The target is DecR, a bacterial DNA-binding transcriptional activator, modelled with this sequence: MITDKIDKAILSVVQRDGRVTNQSLAEQVNLSTAPCWRRLSKLENRGVVDRYVALLNREHVGLSVMVYIHVSLNDHNANTVEVFDRFVEQSTNILECYSVSGEYDYLLRVVAVDVNALEFFLMKKLLKLEPVRSANTSFVLKQKKYSTALPI

The site lies toward the end of the chain. It includes a helical surface bearing V115, E119, L122, M123, L126 and L127, a strand running from R133 to F139, and nearby loop residues such as E130 and V132.

The binder is a nanobody, numbered sequentially along its chain rather than by an antibody scheme, and it starts as: QVQLVESGGGVVQPGRSLRLSCAASGSTLSLYLMGWYRQAPGKQRELVASIYISSGSTNYADSVKGRFTISRDNSKNTMYLQMNSLKPEDTAVYYCYAMFIRIEGGIVVQMAFYWGQGTQVTVSS

Folding the sequences together gives this model.
């Protein structure tokens, strides 16, 4: 649990600007650079900051189709789940995978260059997995909100 | 719920024919694509034949070209696989599959696919 107000201020800045310099960060949280660096390094070593990445605009890189797929498996034995999990881990077009409660077993978030590429993924990759019984794909028409900043 | 019901499987001698059928029901979406996969013991599931509903375009595995014909009754949600000149290596469980879509304002907004339960085909001398 993060309870220190200065640590929370550091995390608030960093989760919105991963390229912030140590000097700028220190100024924003009213520290000198050395104690600011030590605090951030501690948080990183504790794993509170998971990793640093850039978020790309998918349309600018030609991934114009984004879908959510509800998947049902034939059964839930350990081998079936392992086969499906390995497929998901190896598939670069699958951005997210959640085990979900209810009628379906998994929720996937998938991107593709177009509808034909998505059809290829469904038919030639996902459908070929023996464990998969069905997939129901909903197309994202507009992404109205997306945020990675946690409310701390 | 969507159901795909296969029929027409059985045991036949080499060189004989069988006709598989698959009836699709229970969907509020438009049927887009139907086809057959098969799985022999110890092997991966493989495509046999498929048909796009609107265009009538078909695809066949090399191993069945010229022997198998996929077709659909335009007045029904039923697909057929005519299997001629059957060989022992055609022995497998044959699975129907179908893909449904919904289009709104010229845009695909939903795709769903389903497997049938399978029908056994055994070719033995």
């Amino acid at each position: 649990m993060i309870t220190d107000k200065i640590d929370k201020a550091i995390l608030s800045v960093v989760q919105r600007d991963g390229r912030v310099t140590n000097q700028s960060l220190a100024e924003q949280v009213n520290l000198s650079t050395a104690p600011c660096w030590r605090r951030l390094s501690k948080l990183e070593n504790r794993g509170v900051v998971d990793r640093y990445v850039a978020l790309l605009n998918r349309e600018h890189v030609g991934l114009s189709v984004m879908v959510y797929i509800h998947v049902s498996l034939n059964d839930h034995n350990a081998n079936t789940v392992e086969v499906f999990d390995r497929f998901v881990e190896q598939s670069t077009n699958i951005l997210e995978c959640y085990s979900v409660s209810g009628e379906y077993d998994y929720l996937l978030r998938v991107v593709a260059v177009d509808v034909n590429a998505l059809e290829f993924f469904l038919m030639k990759k996902l459908l070929k997995l023996e464990p998969v019984r069905s997939a129901n794909t909903s197309f994202v028409l507009k992404q109205k909100k997306y945020s990675t900043a946690l409310p701390i | 719920q969507v159901q795909l019901v296969e029929s027409g499987g059985g045991v036949v001698q080499p060189g004989r024919s069988l006709r598989l059928s698959c009836a699709a029901s229970g969907s509020t979406l438009s049927l887009y694509l139907m086809g057959w996969y098969r799985q022999a013991p110890g092997k991966q599931r493989e495509l046999v034949a498929s048909i796009y509903i609107s265009s009538g375009s078909t695809n066949y595995a090399d191993s069945v070209k010229g022997r198998f014909t996929i077709s659909r009754d335009n007045s029904k949600n039923t697909m057929y696989l005519q299997m001629n000149s059957l060989k022992p290596e055609d022995t497998a469980v044959y699975y129907c599959y179908a893909m449904f879509i919904r289009i709104e304002g010229g845009i695909v907004v939903q795709m769903a696919f389903y497997w049938g339960q399978g029908t056994q085909v055994t070719v033995s001398s």

Every structure here, and every gain, loss or tie, is a computational estimate rather than a measurement. Mutations are always in the nanobody, and each design is compared with the working design, the best found up to that point.

The first design combines Y52N in CDR2 with M99Y in CDR3 and is predicted to bind more tightly than the starting sequence, which has no reliable modelled position on DecR. The new Y99 just grazes the target's E119, while N52 makes no consistent contact. Neither mutation can be credited separately, and both pass into the working design.

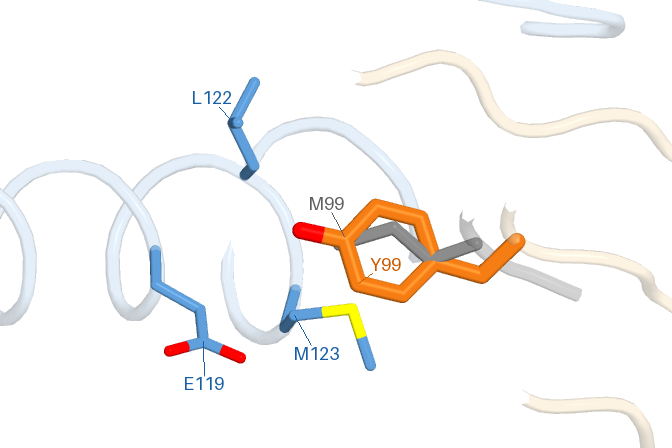
M99Y beside the target's E119, L122 and M123, with the old side chain in gray, the new one in orange and target residues in blue. Dashes in these pictures mark polar contacts in a single prediction; the description keeps to bonds found in a majority of the models.

M111R, in CDR3, underperforms in silico. The binder's M111 rests against the target's F139 and shares a backbone hydrogen bond with T137 of the strand. With arginine, the nanobody can no longer be placed confidently. A charged side chain probably suits this aromatic neighbor less well than the nonpolar methionine does, and M111 stays.

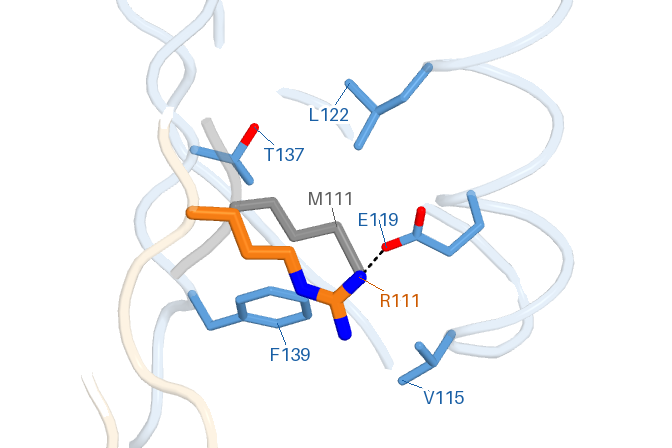
M111R with the target's V115, E119, L122, T137 and F139.

With Y99V, predicted binding is weaker. The tyrosine touches the target's E119 only lightly, yet replacing it leaves the binding mode uncertain. Valine is short and has no hydroxyl, so it may lack both the reach and the polarity that this position calls for.

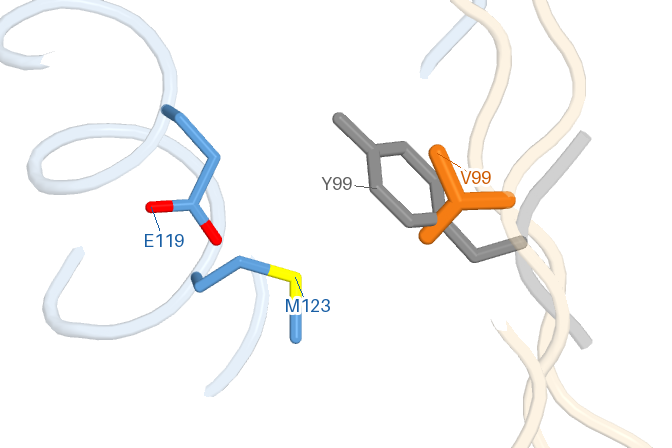
Y99V near the target's E119 and M123.

F113L, also in CDR3, is predicted to bind more weakly. The phenylalanine sits against the target's L122 and L127, while its backbone hydrogen-bonds to that of A135, so one residue engages both helix and strand. The leucine variant yields no dependable complex, which suggests that being hydrophobic is not sufficient here.

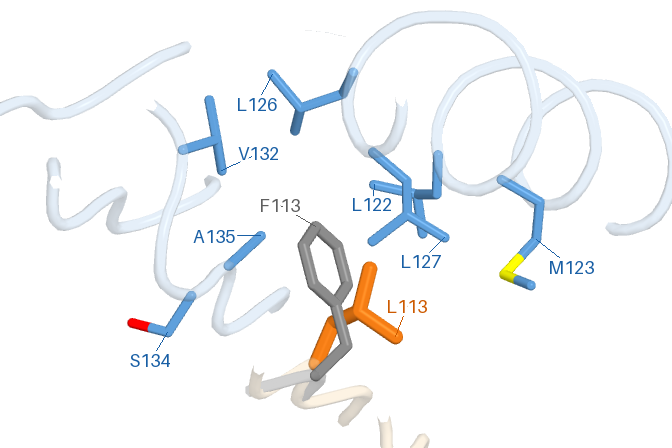
F113L among the target's L122, M123, L126, L127, V132, S134 and A135.

F113V underperforms in silico as well. Valine is smaller still, and the arrangement that puts F113 against the target's L122 and L127 is again in doubt. Together, the two substitutions imply that this spot needs the size or flat shape of a ring. The working design keeps F113.

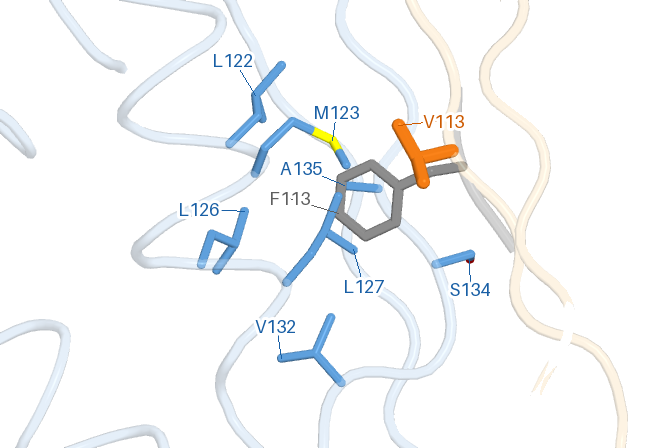
F113V among the target's L122, M123, L126, L127, V132, S134 and A135.

Pairing Y97K with M111F in CDR3 gives a design expected to bind more weakly. Before the change, Y97 lies against the target's M123 and L127, and M111 against F139. Afterward, no clear docking emerges. Lysine could be bringing a charge to a greasy surface, but this design alone cannot separate the two mutations, and neither is kept.

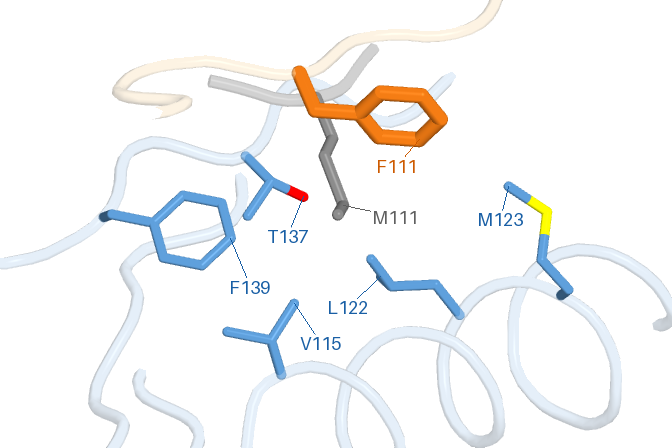
M111F, made together with Y97K, beside the target's V115, L122, M123, T137 and F139.

V108G, in CDR3, underperforms by a wide margin in silico. Valine leans on the target's F139, and with glycine the nanobody has no well-defined placement. Glycine removes the side chain and makes the backbone more flexible, so lost packing and a looser loop may both contribute.

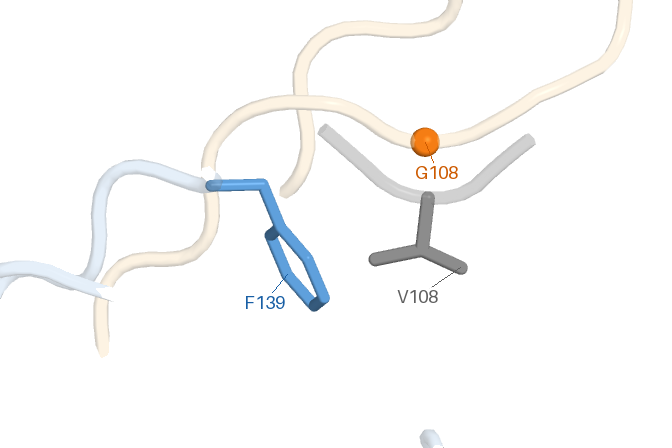
V108G next to the target's F139.

M111F on its own leaves predicted binding about the same. The ring preserves the contact with the target's F139 and the backbone hydrogen bond to T137, and it also packs against L122 and T137. However, the binder's V108 loses its contact with F139, which may cancel any benefit. This tie points to Y97K, alone or in combination, as the likely problem in the earlier pair. The working design retains methionine.

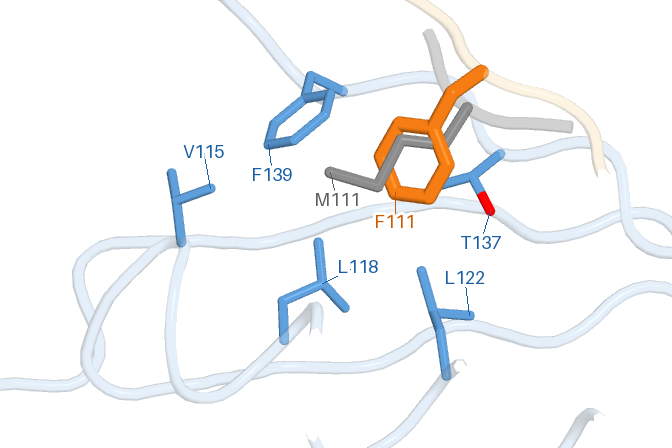
M111F with the target's V115, L118, L122, T137 and F139.

The CDR3 pair A112P and Y114T is predicted to bind more weakly. A112 and Y114 lie along the target's strand, against N136 and S134 respectively, and the mutant cannot be docked with any certainty. Proline may distort the backbone pairing made by neighboring residues, and threonine offers less surface than tyrosine. Either could be responsible, and both are dropped.

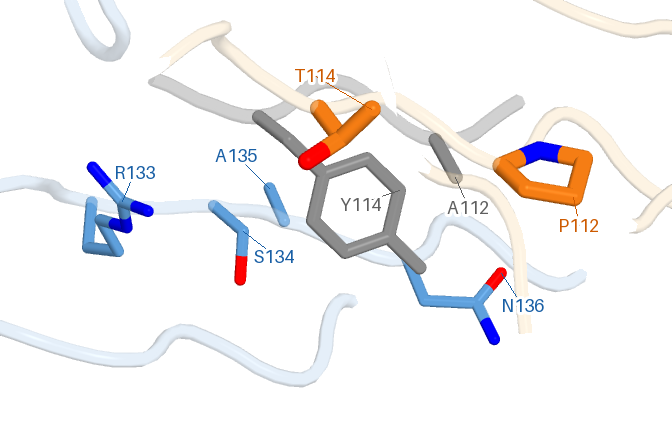
A112P and Y114T along the target's R133, S134, A135 and N136.

S30P, in CDR1, outperforms the working design in silico and is carried forward. Neither serine nor proline makes lasting contact with DecR, and the differences appear elsewhere. The binder's Y99 now packs against the target's E119 and hydrogen-bonds to it, while the M111 backbone gains a further hydrogen bond to T137. Proline may stiffen CDR1 and help position CDR3, although the contacts do not establish this.

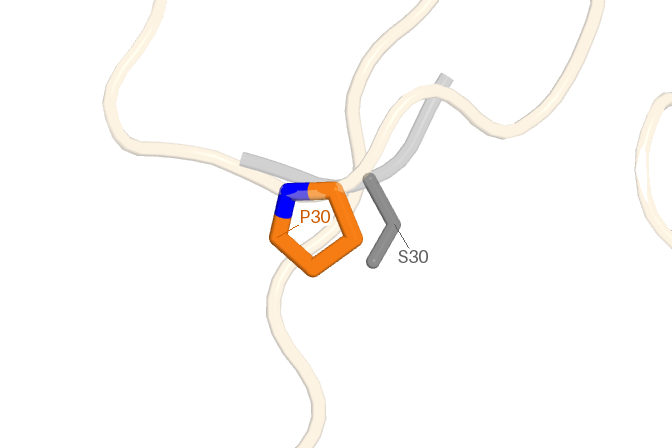
S30P, with no target residue close enough to be drawn.

Y97N is predicted to bind more tightly, and it joins the working design. By this stage Y97 only brushes the target's M123, and the asparagine similarly skims L127. Nearby, the binder's F113 gains contact with L126 and V132, and Y99 settles against M123 while giving up its packing and hydrogen bond with E119. A smaller, uncharged residue at 97 may let these rings seat more closely, without the charge that lysine introduced.

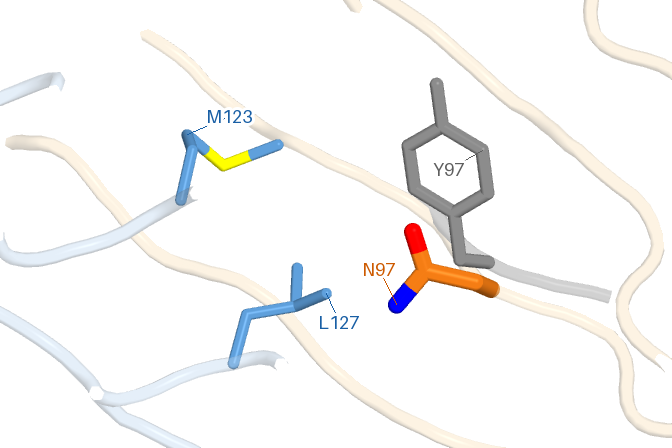
Y97N near the target's M123 and L127.

V108I together with F113L falls far behind the working design in silico. V108 contacts the target's F139, and F113 now occupies a pocket formed by L122, L126, L127, V132, S134 and A135. The double mutant has no trustworthy fit. F113L was already unfavorable alone in an earlier background, so it is a likely contributor, while the effect of isoleucine at 108 remains unknown.

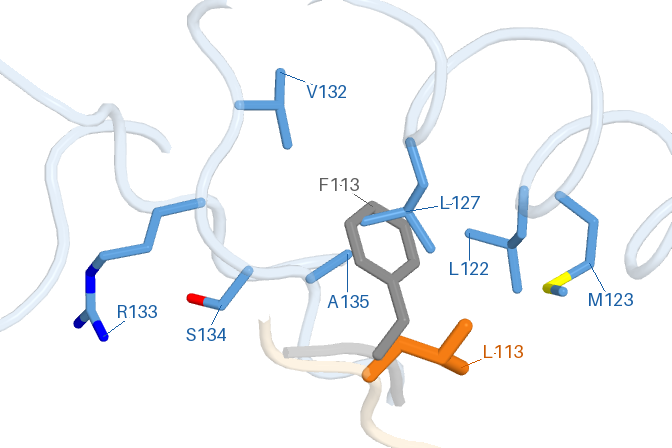
F113L, made together with V108I, among the target's L122, M123, L127, V132, R133, S134 and A135.

Y32K, in CDR1, is predicted to tighten binding and is adopted. The tyrosine has no persistent contact with DecR, whereas the lysine just reaches the target's E119, and the binder's Y99 recovers its hydrogen bond to that glutamate. Attraction between opposite charges is a plausible explanation, though the contact is too slight to call a salt bridge.

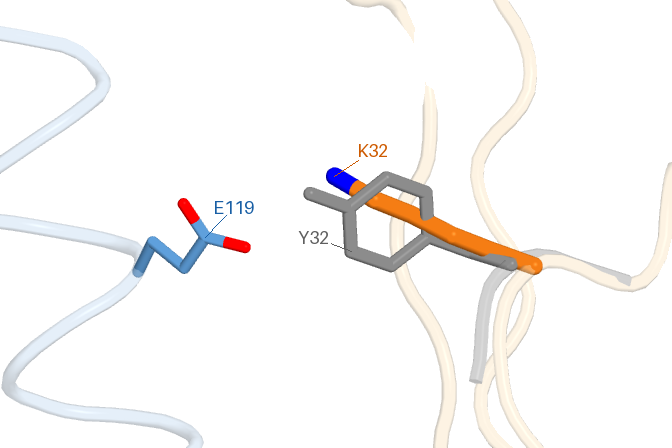
Y32K near the target's E119.

Combining A112R with F113M produces much weaker predicted binding. The small A112 fits against the target's N136 and F113 fills the pocket between helix and strand, but the mutant's position on DecR is unresolved. Arginine may crowd the strand, and flexible methionine may fill the pocket less well than a ring. Their separate effects are unknown, and neither is kept.

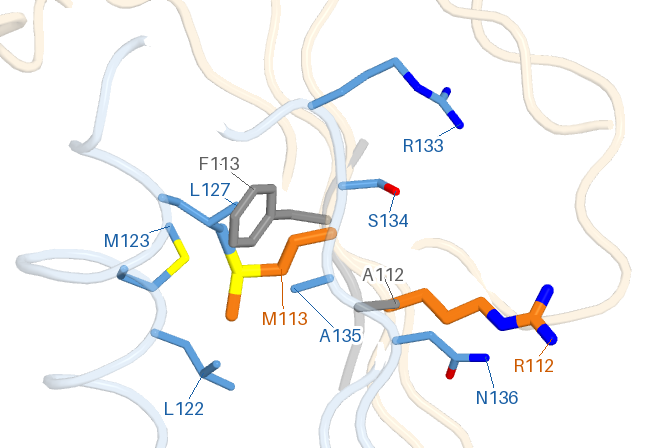
F113M and A112R with the target's L122, M123, L127, R133, S134, A135 and N136.

Y99L with F113Y underperforms heavily in silico. Leucine loses Y99's hydrogen bond to the target's E119 and its packing against E119 and M123. Y113 keeps the backbone bond to A135 and touches L122, M123 and L127, but no longer packs on L126, V132, S134 or A135. The binder's V109 gains contact with L141, yet V108 leaves the target's V115, and M111 loses L122 and its additional bond to T137. The new hydroxyl may be unwelcome in a largely nonpolar pocket, but the losses at 99 could matter as much. Both mutations are discarded.

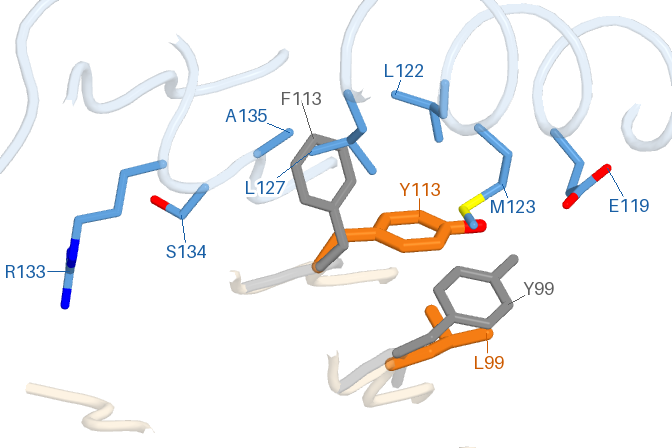
F113Y and Y99L with the target's E119, L122, M123, L127, R133, S134 and A135.

The best design overall carries S30P, Y32K, Y52N, Y97N and M99Y. It has a confidently modelled interface and is predicted to bind far more tightly than the start. Its sequence is: QVQLVESGGGVVQPGRSLRLSCAASGSTLPLKLMGWYRQAPGKQRELVASINISSGSTNYADSVKGRFTISRDNSKNTMYLQMNSLKPEDTAVYYCNAYFIRIEGGIVVQMAFYWGQGTQVTVSS

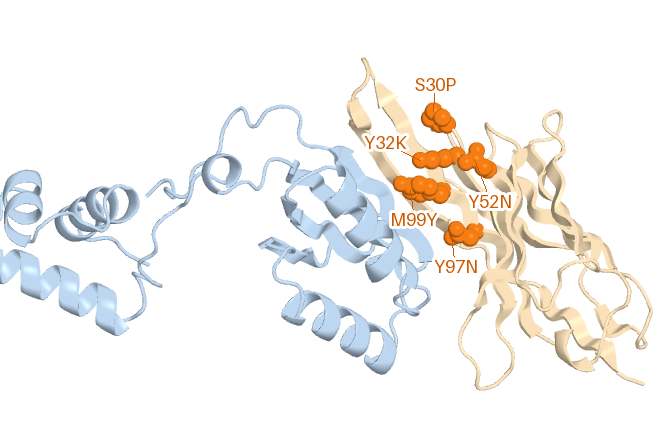
The final complex, with DecR in pale blue, the nanobody in pale orange and the side chains that differ from the start as orange spheres.

On this target, the predictions favor a binder that runs alongside the exposed strand. The backbones of the binder's V109, M111, F113 and W115 hydrogen-bond to those of the target's F139, T137, A135 and R133, respectively. The binder's Q110 and Y114 add hydrogen bonds to N136, against which A112 packs. From the framework, W115 rests on the target's L127 and R133, and Q39 hydrogen-bonds to E130.

Nonpolar side chains cover the adjoining surface. The models prefer phenylalanine at binder position 113, in the pocket lined by the target's L122, L126, L127 and V132. Valine at 108 covers the target's V115 and F139, and position 111 accepts methionine or phenylalanine against L122 and F139. Tyrosine at 99 is favored for spanning the target's M123 and E119, with lysine at 32 near that glutamate, a small neutral residue at 97 and proline at 30.

The predictions argue against smaller aliphatic residues at 113, valine at 99, glycine at 108 and arginine at 111. Lysine at 97, leucine at 99, isoleucine at 108, proline or arginine at 112, methionine or tyrosine at 113 and threonine at 114 also call for caution, although each appears only in a pair that underperforms in silico.